Shaping a helical minibinder against a Crinkler effector domain

A protein surface built largely from loops poses an awkward chemical problem. Exposed backbone groups, small hydrophobic patches and charged side chains lie close together, and a binder must compensate for the water it displaces from any polar group it covers. The target here, a Crinkler effector protein N-terminal domain-containing protein from Glomeraceae, presented such a site.

Target sequence: MSTVGMPIRLWCLVRGCSSAFKVVIGDGNDIDDLKEAISNKLPNDVKAIQLVLWRVNIDQSQIKATSIDDILNDEDKLEISGLTIGEAFPSIEGNNVRVIVEVPVFAEQPSASGK

The starting binder, a helical protein of 67 residues: STEELDEKMYELWQQIYRKFKEKGKDPKLYQKIMQAYIQMRNYMEDDASEEERRELIEILRKLLALL

Co-folded model of the target and the binder:
Amino acid sequence: MSTVGMPIRLWCLVRGCSSAFKVVIGDGNDIDDLKEAISNKLPNDVKAIQLVLWRVNIDQSQIKATSIDDILNDEDKLEISGLTIGEAFPSIEGNNVRVIVEVPVFAEQPSASGK
Amino acid sequence: STEELDEKMYELWQQIYRKFKEKGKDPKLYQKIMQAYIQMRNYMEDDASEEERRELIEILRKLLALL
Repeated sequence: MSTVGMPIRLWCLVRGCSSAFKVVIGDGNDIDDLKEAISNKLPNDVKAIQLVLWRVNIDQSQIKATSIDDILNDEDKLEISGLTIGEAFPSIEGNNVRVIVEVPVFAEQPSASGK
Repeated sequence: STEELDEKMYELWQQIYRKFKEKGKDPKLYQKIMQAYIQMRNYMEDDASEEERRELIEILRKLLALL
């Protein structure tokens, strides 16, 4: 995946984990590109198409104190493939977690392949 | 070089992760393995020396041999 537009640093957190990681992505890239960038930070058998992403804004010092399941809204799910990073995240400052990543290993449906 | 050491570390982690996934369908165990992977990746990207990388690789080899 090529960087399109201005590079930005997005801090991501896998749902159920307490350690965030960063990805660098262009503000002209789209959500599918973001999933690919995230998958490159995860074990090799986690595929980009399997990831479910939510938009959040969590101070990293508050990760352990935050019940992530309580703050996820369906309205913040990043499902629109053509949505650009700049459109999804119009202002990013600091190192707050902006993306929650669901890894589908907890769904043991061998025939179901979801976004 | 540090790039070669990092590639070896990630290859070993991939094998360990797969073995834990095969053994445990327990979501709590999987979450802890994923967290450890991310923490080690962050550590390697941030501050680890070549000596620390070699030490980590050796620990991962021993863990994999036990699985």

All structures were predicted, and every outcome came from comparing modelled interfaces rather than from measurement.

At the start, the binder's first helix lay against target Pro43, Asn44 and Asp45. Its second helix ran from target Val105 and Phe106, past the loop containing Cys17 and Ser19, to Lys41. Each candidate was made from the best design so far and compared with it.

The first candidate changed binder glutamine 39 to arginine and asparagine 42 to aspartate, both in the second helix. Gln39 had hydrogen bonded to target Ser19, and Asn42 to the backbone of target Ala20. The pair ranked worse and was dropped. The model could not place this binder with confidence, so disruption of those bonds was only a possible cause, and neither mutation could be blamed alone.

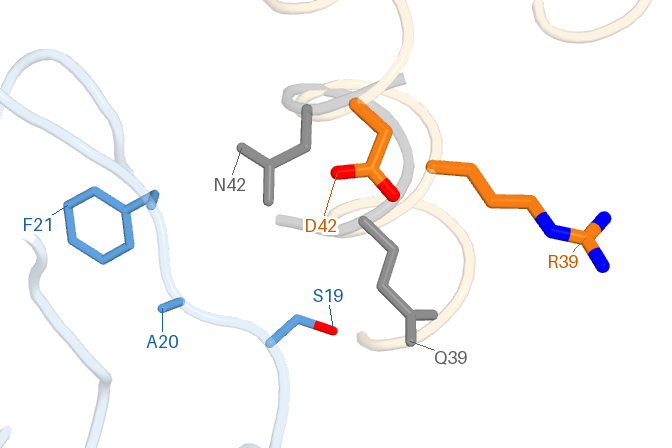
Glutamine 39 to arginine and asparagine 42 to aspartate, laid onto the earlier pose, with old side chains gray, new ones orange, and target Ser19, Ala20 and Phe21 blue. Dashes in these pictures mark polar contacts in a single prediction; the text counts only contacts that most of the models share.

In the same helix, binder tyrosine 37 to histidine replaced a ring that rested against target Leu42 and Pro43. Predicted affinity was higher, and the mutation was kept. His37 preserved that packing and added a hydrogen bond to the backbone of target Lys41, suggesting that a smaller ring with polar nitrogens suited this spot. Elsewhere, binder Trp13 met target Pro43 and binder Lys25 paired with target Asp45, while binder Gln14 let go of target Pro43 and Asn44.

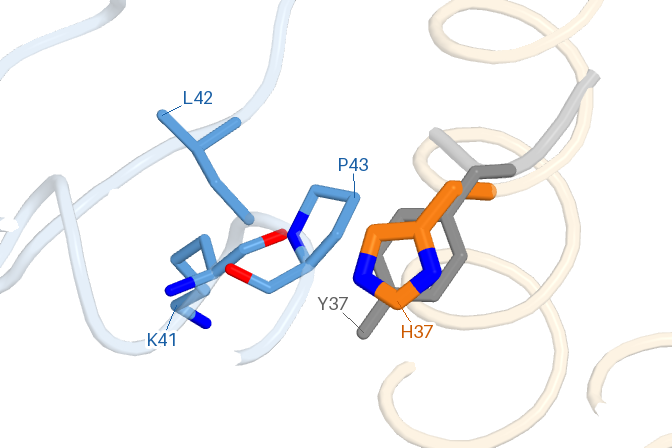
Tyrosine 37 to histidine, beside target Lys41, Leu42 and Pro43.

Binder asparagine 42 to serine shortened the side chain that bonded to the backbone of target Ala20. Computed binding went down, so Asn42 stayed. The serine hydrogen bonded to target Lys41 instead, and binder Ile38 shifted from target Val14 and Ser19 toward Lys41 and Leu42. The asparagine's reach to the backbone probably helped hold the helix in position.

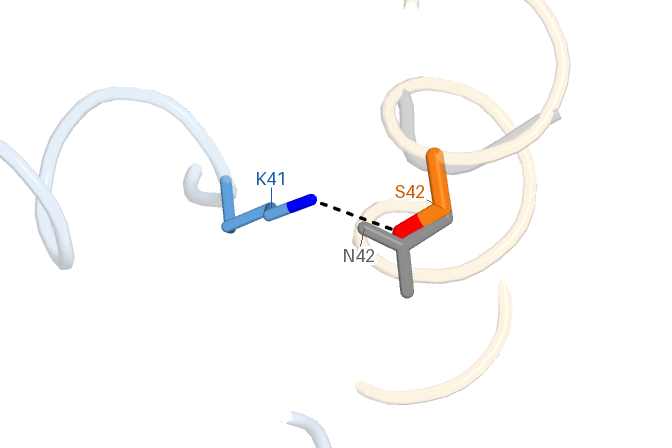
Asparagine 42 to serine near target Lys41, with the old binder laid onto the new pose.

In the loop between the first two helices, binder lysine 25 to threonine removed a salt bridge with target Asp45. This candidate ranked better and became the best design so far. Thr25 settled against target Val105 and Phe106, and binder Lys21 regained the bridge to Asp45 it had made at the start, although the His37 hydrogen bond lapsed. The new packing may have helped, or the gain may have come from ending a competition between lysines for the same carboxylate.

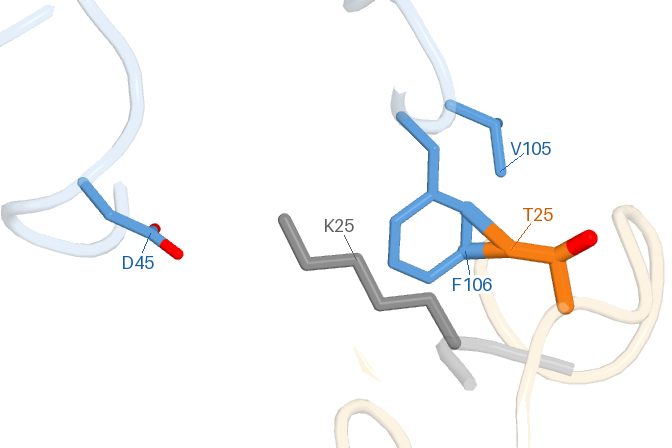
Lysine 25 to threonine, with target Asp45, Val105 and Phe106.

Binder glutamine 35 to serine altered a second-helix residue that touched target Cys17 and Ser18 and hydrogen bonded to the backbones and side chains of Ser18 and Ser19. By the model, the result was less likely to bind, and it was set aside. Ser35 kept only the contact with Cys17, apparently being too short to reach the loop's polar groups.

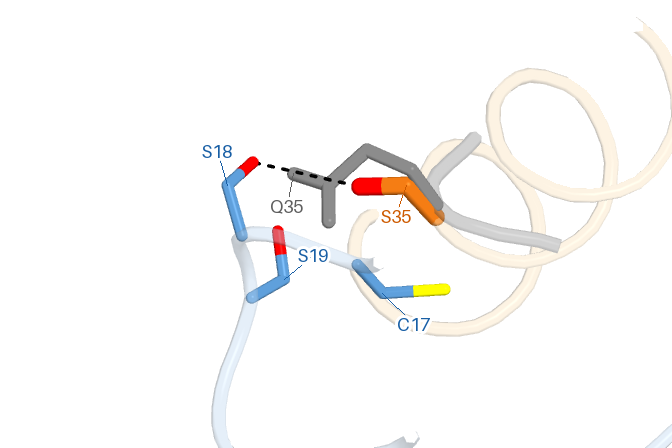
Glutamine 35 to serine, facing target Cys17, Ser18 and Ser19.

The next candidate combined binder glutamine 31 to tyrosine with glutamine 35 to asparagine. Gln31 had touched only target Gly16, a helical turn from the bonds that Gln35 made to target Ser18 and Ser19. Computed binding went up, and both mutations were carried forward. Tyr31 lay across target Val14, Gly16 and Val105 and hydrogen bonded to the backbone of Val103, while Asn35 retained the backbone bonds to Ser18 and Ser19. The His37 hydrogen bond also returned. Plausibly the ring covered a hydrophobic patch while the shorter amide did what serine could not, but their contributions were not separated.

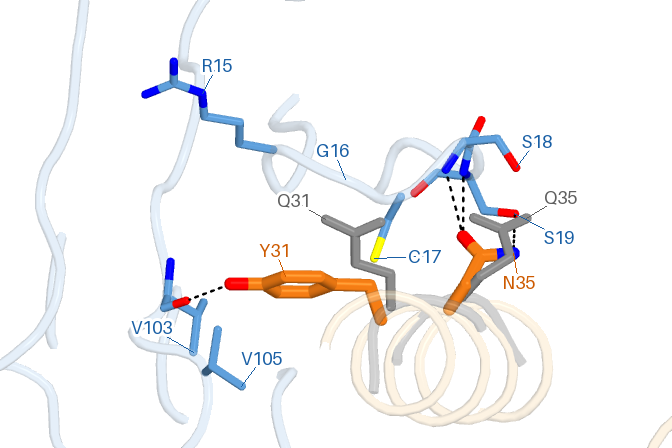
Glutamine 31 to tyrosine and glutamine 35 to asparagine, with target Arg15 through Ser19, Val103 and Val105.

Binder tyrosine 30 to leucine came together with methionine 34 to glycine, again in the second helix. Tyr30 had leaned on target Val103 and Val105, and Met34 had sat among target Cys17, Leu42, Pro43 and Val103. Predicted affinity was far lower, and the pair was discarded. No reliable pose emerged. Glycine would be expected to leave a gap in the middle of the interface and loosen the helix, though losing the aromatic ring could also have mattered.

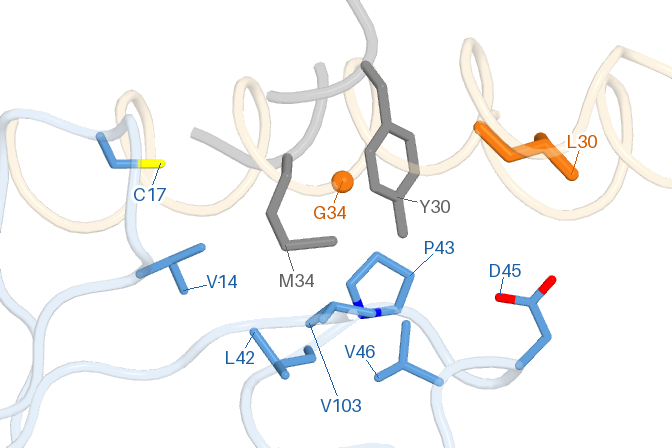
Tyrosine 30 to leucine and methionine 34 to glycine, with target residues including Cys17, Leu42, Pro43 and Val103.

On the first helix, binder tryptophan 13 to phenylalanine reduced the ring lying against target Pro43. The candidate ranked worse, and Trp13 remained. Phe13 still touched Pro43, so the contacts did not explain the loss. Proline often packs well against aromatic faces, and the broader indole may simply have covered it better.

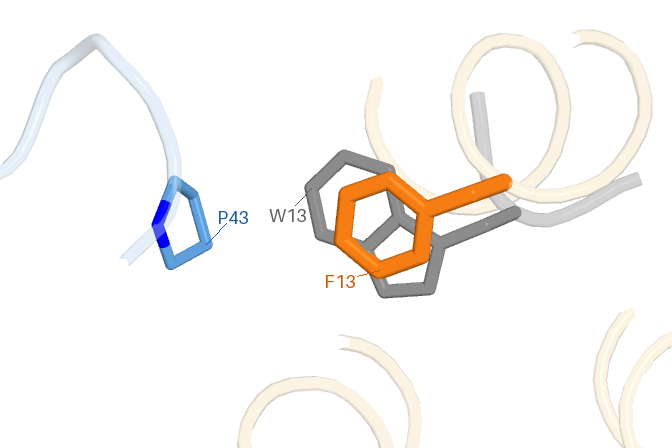
Tryptophan 13 to phenylalanine, beside target Pro43.

Binder arginine 41 to methionine took away a second-helix positive charge that pressed against the likewise positive target Lys41. Computed binding was essentially unchanged, and Arg41 was retained. Met41 only grazed target Asn40 and Lys41, and binder Tyr31 lost touch with target Val14. Any relief from repulsion may have been offset by the lost packing.

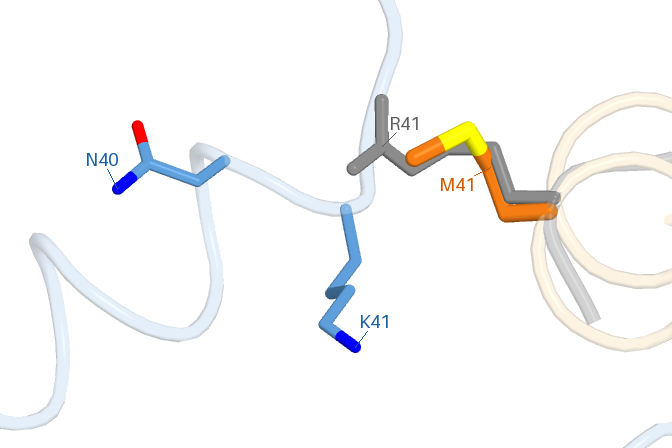
Arginine 41 to methionine, near target Asn40 and Lys41.

Back in the binder's loop, threonine 25 to serine trimmed a residue that by now only brushed target Phe106. The two designs ranked about the same, so Thr25 stayed. Ser25 made no lasting contact with the target, which suggested that the earlier gain here owed more to removing lysine than to packing by threonine.

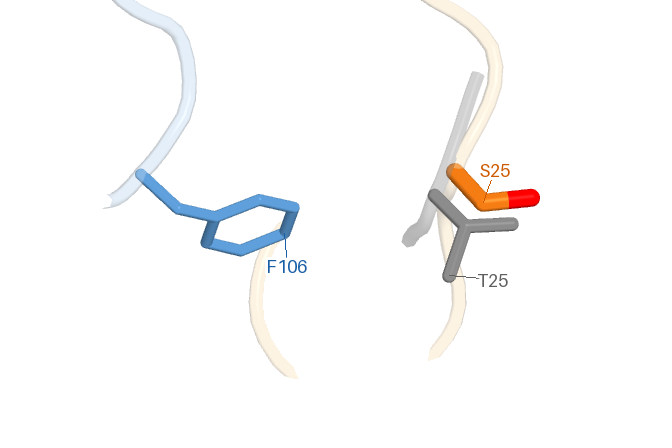
Threonine 25 to serine, near target Phe106.

Binder lysine 21 to asparagine replaced the first helix's salt-bridge partner for target Asp45. The model made this candidate far less likely to bind, and it was not kept. Asn21 found no stable partner, binder Tyr17 stopped packing against Asp45, and binder Tyr31 slipped off target Gly16. A short, neutral amide apparently could not stand in for the reach and charge of lysine.

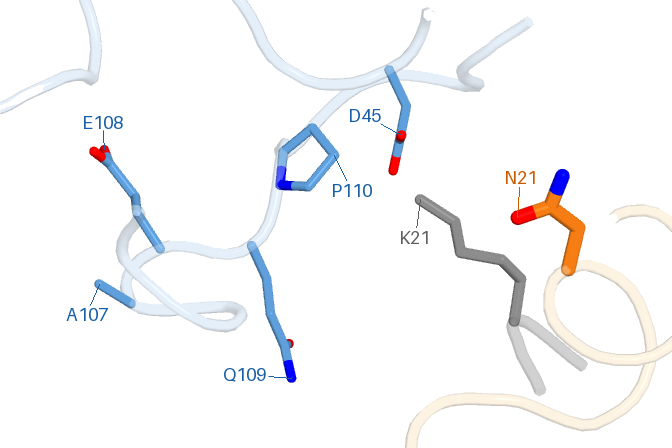
Lysine 21 to asparagine, with target Asp45 and Ala107 through Pro110.

Binder histidine 37 to asparagine exchanged the ring that touched target Leu42 and Pro43 and bonded to the backbone of target Lys41. Predicted affinity was lower, leaving His37 in place. Asn37 reached only Pro43, and new bonds from binder Arg41 to the target backbone did not make up the difference. Of the three residues tried here, histidine seemed best at combining ring packing with a well-placed polar atom.

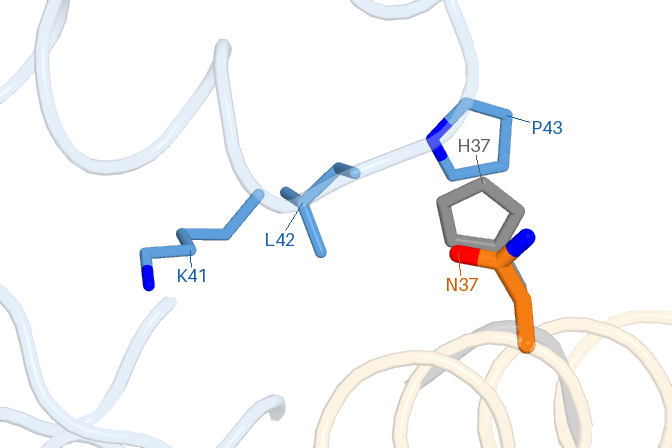
Histidine 37 to asparagine, beside target Lys41, Leu42 and Pro43.

Binder glutamate 11 to serine and isoleucine 16 to threonine changed first-helix residues that had no persistent contact with the target. This candidate ranked better and became the best design so far. Neither new residue engaged the target, so the contacts offered no explanation. An indirect effect on the binder's own fold was possible, but could not be assigned to either mutation.

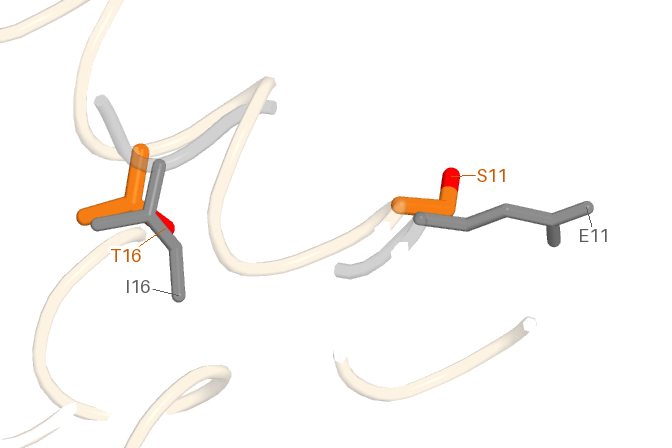
Glutamate 11 to serine and isoleucine 16 to threonine, with no target residue close enough to draw.

Binder proline 27 to glutamate was paired with alanine 65 to serine. Pro27, at the start of the second helix, had skimmed target Val105, while Ala65 in the third helix had no regular target partner. Predicted affinity hardly moved, and neither mutation was adopted. Glu27 rested against Val105 and Ser65 stayed out of the interface, so the added contact at the rim seemed to be worth little.

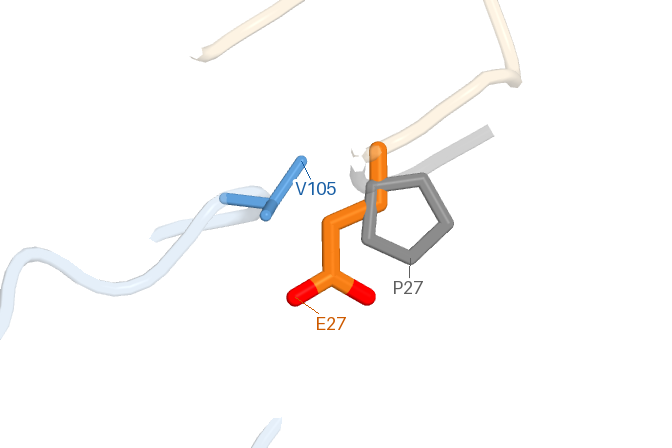
Proline 27 to glutamate, near target Val105.

Another candidate joined binder lysine 21 to asparagine with tyrosine 31 to valine. Lys21 had paired with target Asp45, and Tyr31 had covered target Val14, Gly16, Cys17 and Val105 while bonding to the backbone of Val103. Computed binding went down, and both mutations were rejected. Asn21 scarcely reached Asp45, Val31 touched only Gly16 and Cys17, and binder Tyr30 lost Val105. Because the lysine mutation alone had caused a larger drop in an earlier design, this result could not establish a separate cost for valine.

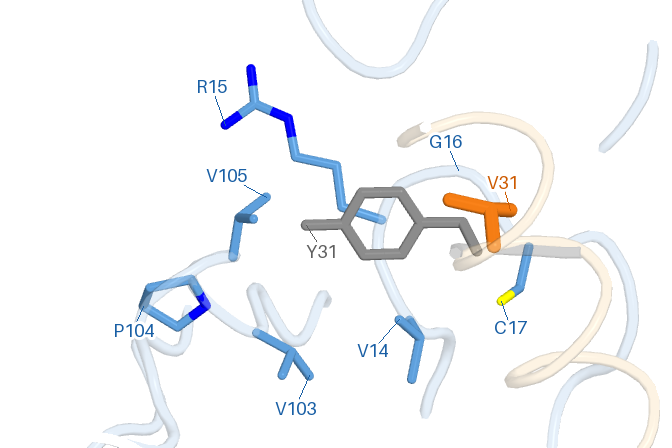
Tyrosine 31 to valine, with target Val14 through Cys17 and Val103 through Val105.

In the third helix, binder isoleucine 59 to threonine and alanine 65 to serine altered residues that did not consistently touch the target. The ranking stayed about level, and the pair was not carried forward. Both new side chains also remained outside the interface, which probably explained the lack of effect.

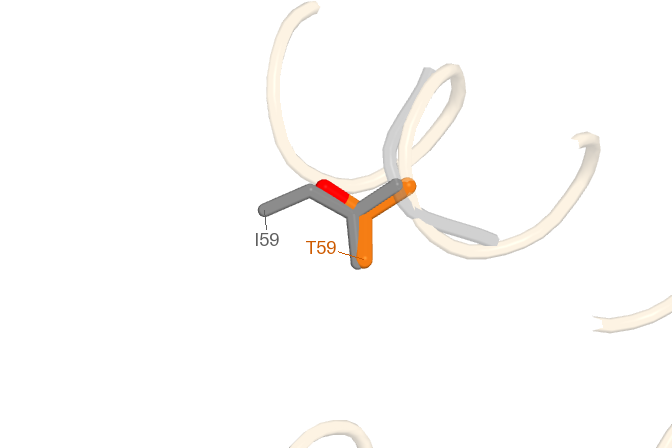
Isoleucine 59 to threonine, with no target residue close enough to draw.

The best design overall carried glutamate 11 to serine, isoleucine 16 to threonine, lysine 25 to threonine, glutamine 31 to tyrosine, glutamine 35 to asparagine and tyrosine 37 to histidine. It ranked far better than the start, and its interface was predicted with confidence.

Its sequence: STEELDEKMYSLWQQTYRKFKEKGTDPKLYYKIMNAHIQMRNYMEDDASEEERRELIEILRKLLALL

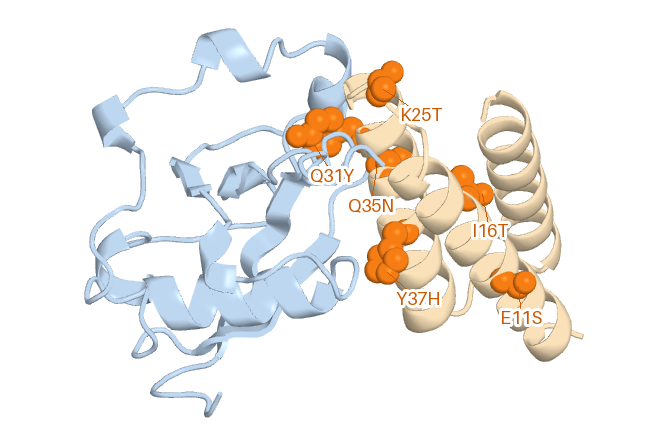
The whole final complex, with the target pale blue, the binder pale orange, and side chains that differ from the start as orange spheres.

On the binder's first helix, the predictions favored a long, positive side chain at position 21 to meet target Asp45, supported by binder Tyr17, and a broad aromatic ring at position 13 against target Pro43. In the following loop, a small neutral residue at position 25 was preferred to another lysine. Binder Ser11 and Thr16 were favored as a pair, for reasons the contacts did not reveal.

On the second helix, the predictions favored hydrophobic bulk flanked by groups that could reach the target's backbone. Binder Tyr30, Tyr31, Met34 and Ile38 supplied the bulk, although none was changed alone and Ile38 was never varied. Backbone hydrogen bonds ran from binder Tyr31 to target Val103, from an amide at position 35 to target Ser18 and Ser19, from His37 to target Lys41, and from Asn42 to target Ala20. The changes to avoid, by the model, were serine at binder position 35 or 42, asparagine at 37, a smaller ring at 13 and, above all, losing the lysine at 21 or cutting back positions 30 and 34 together.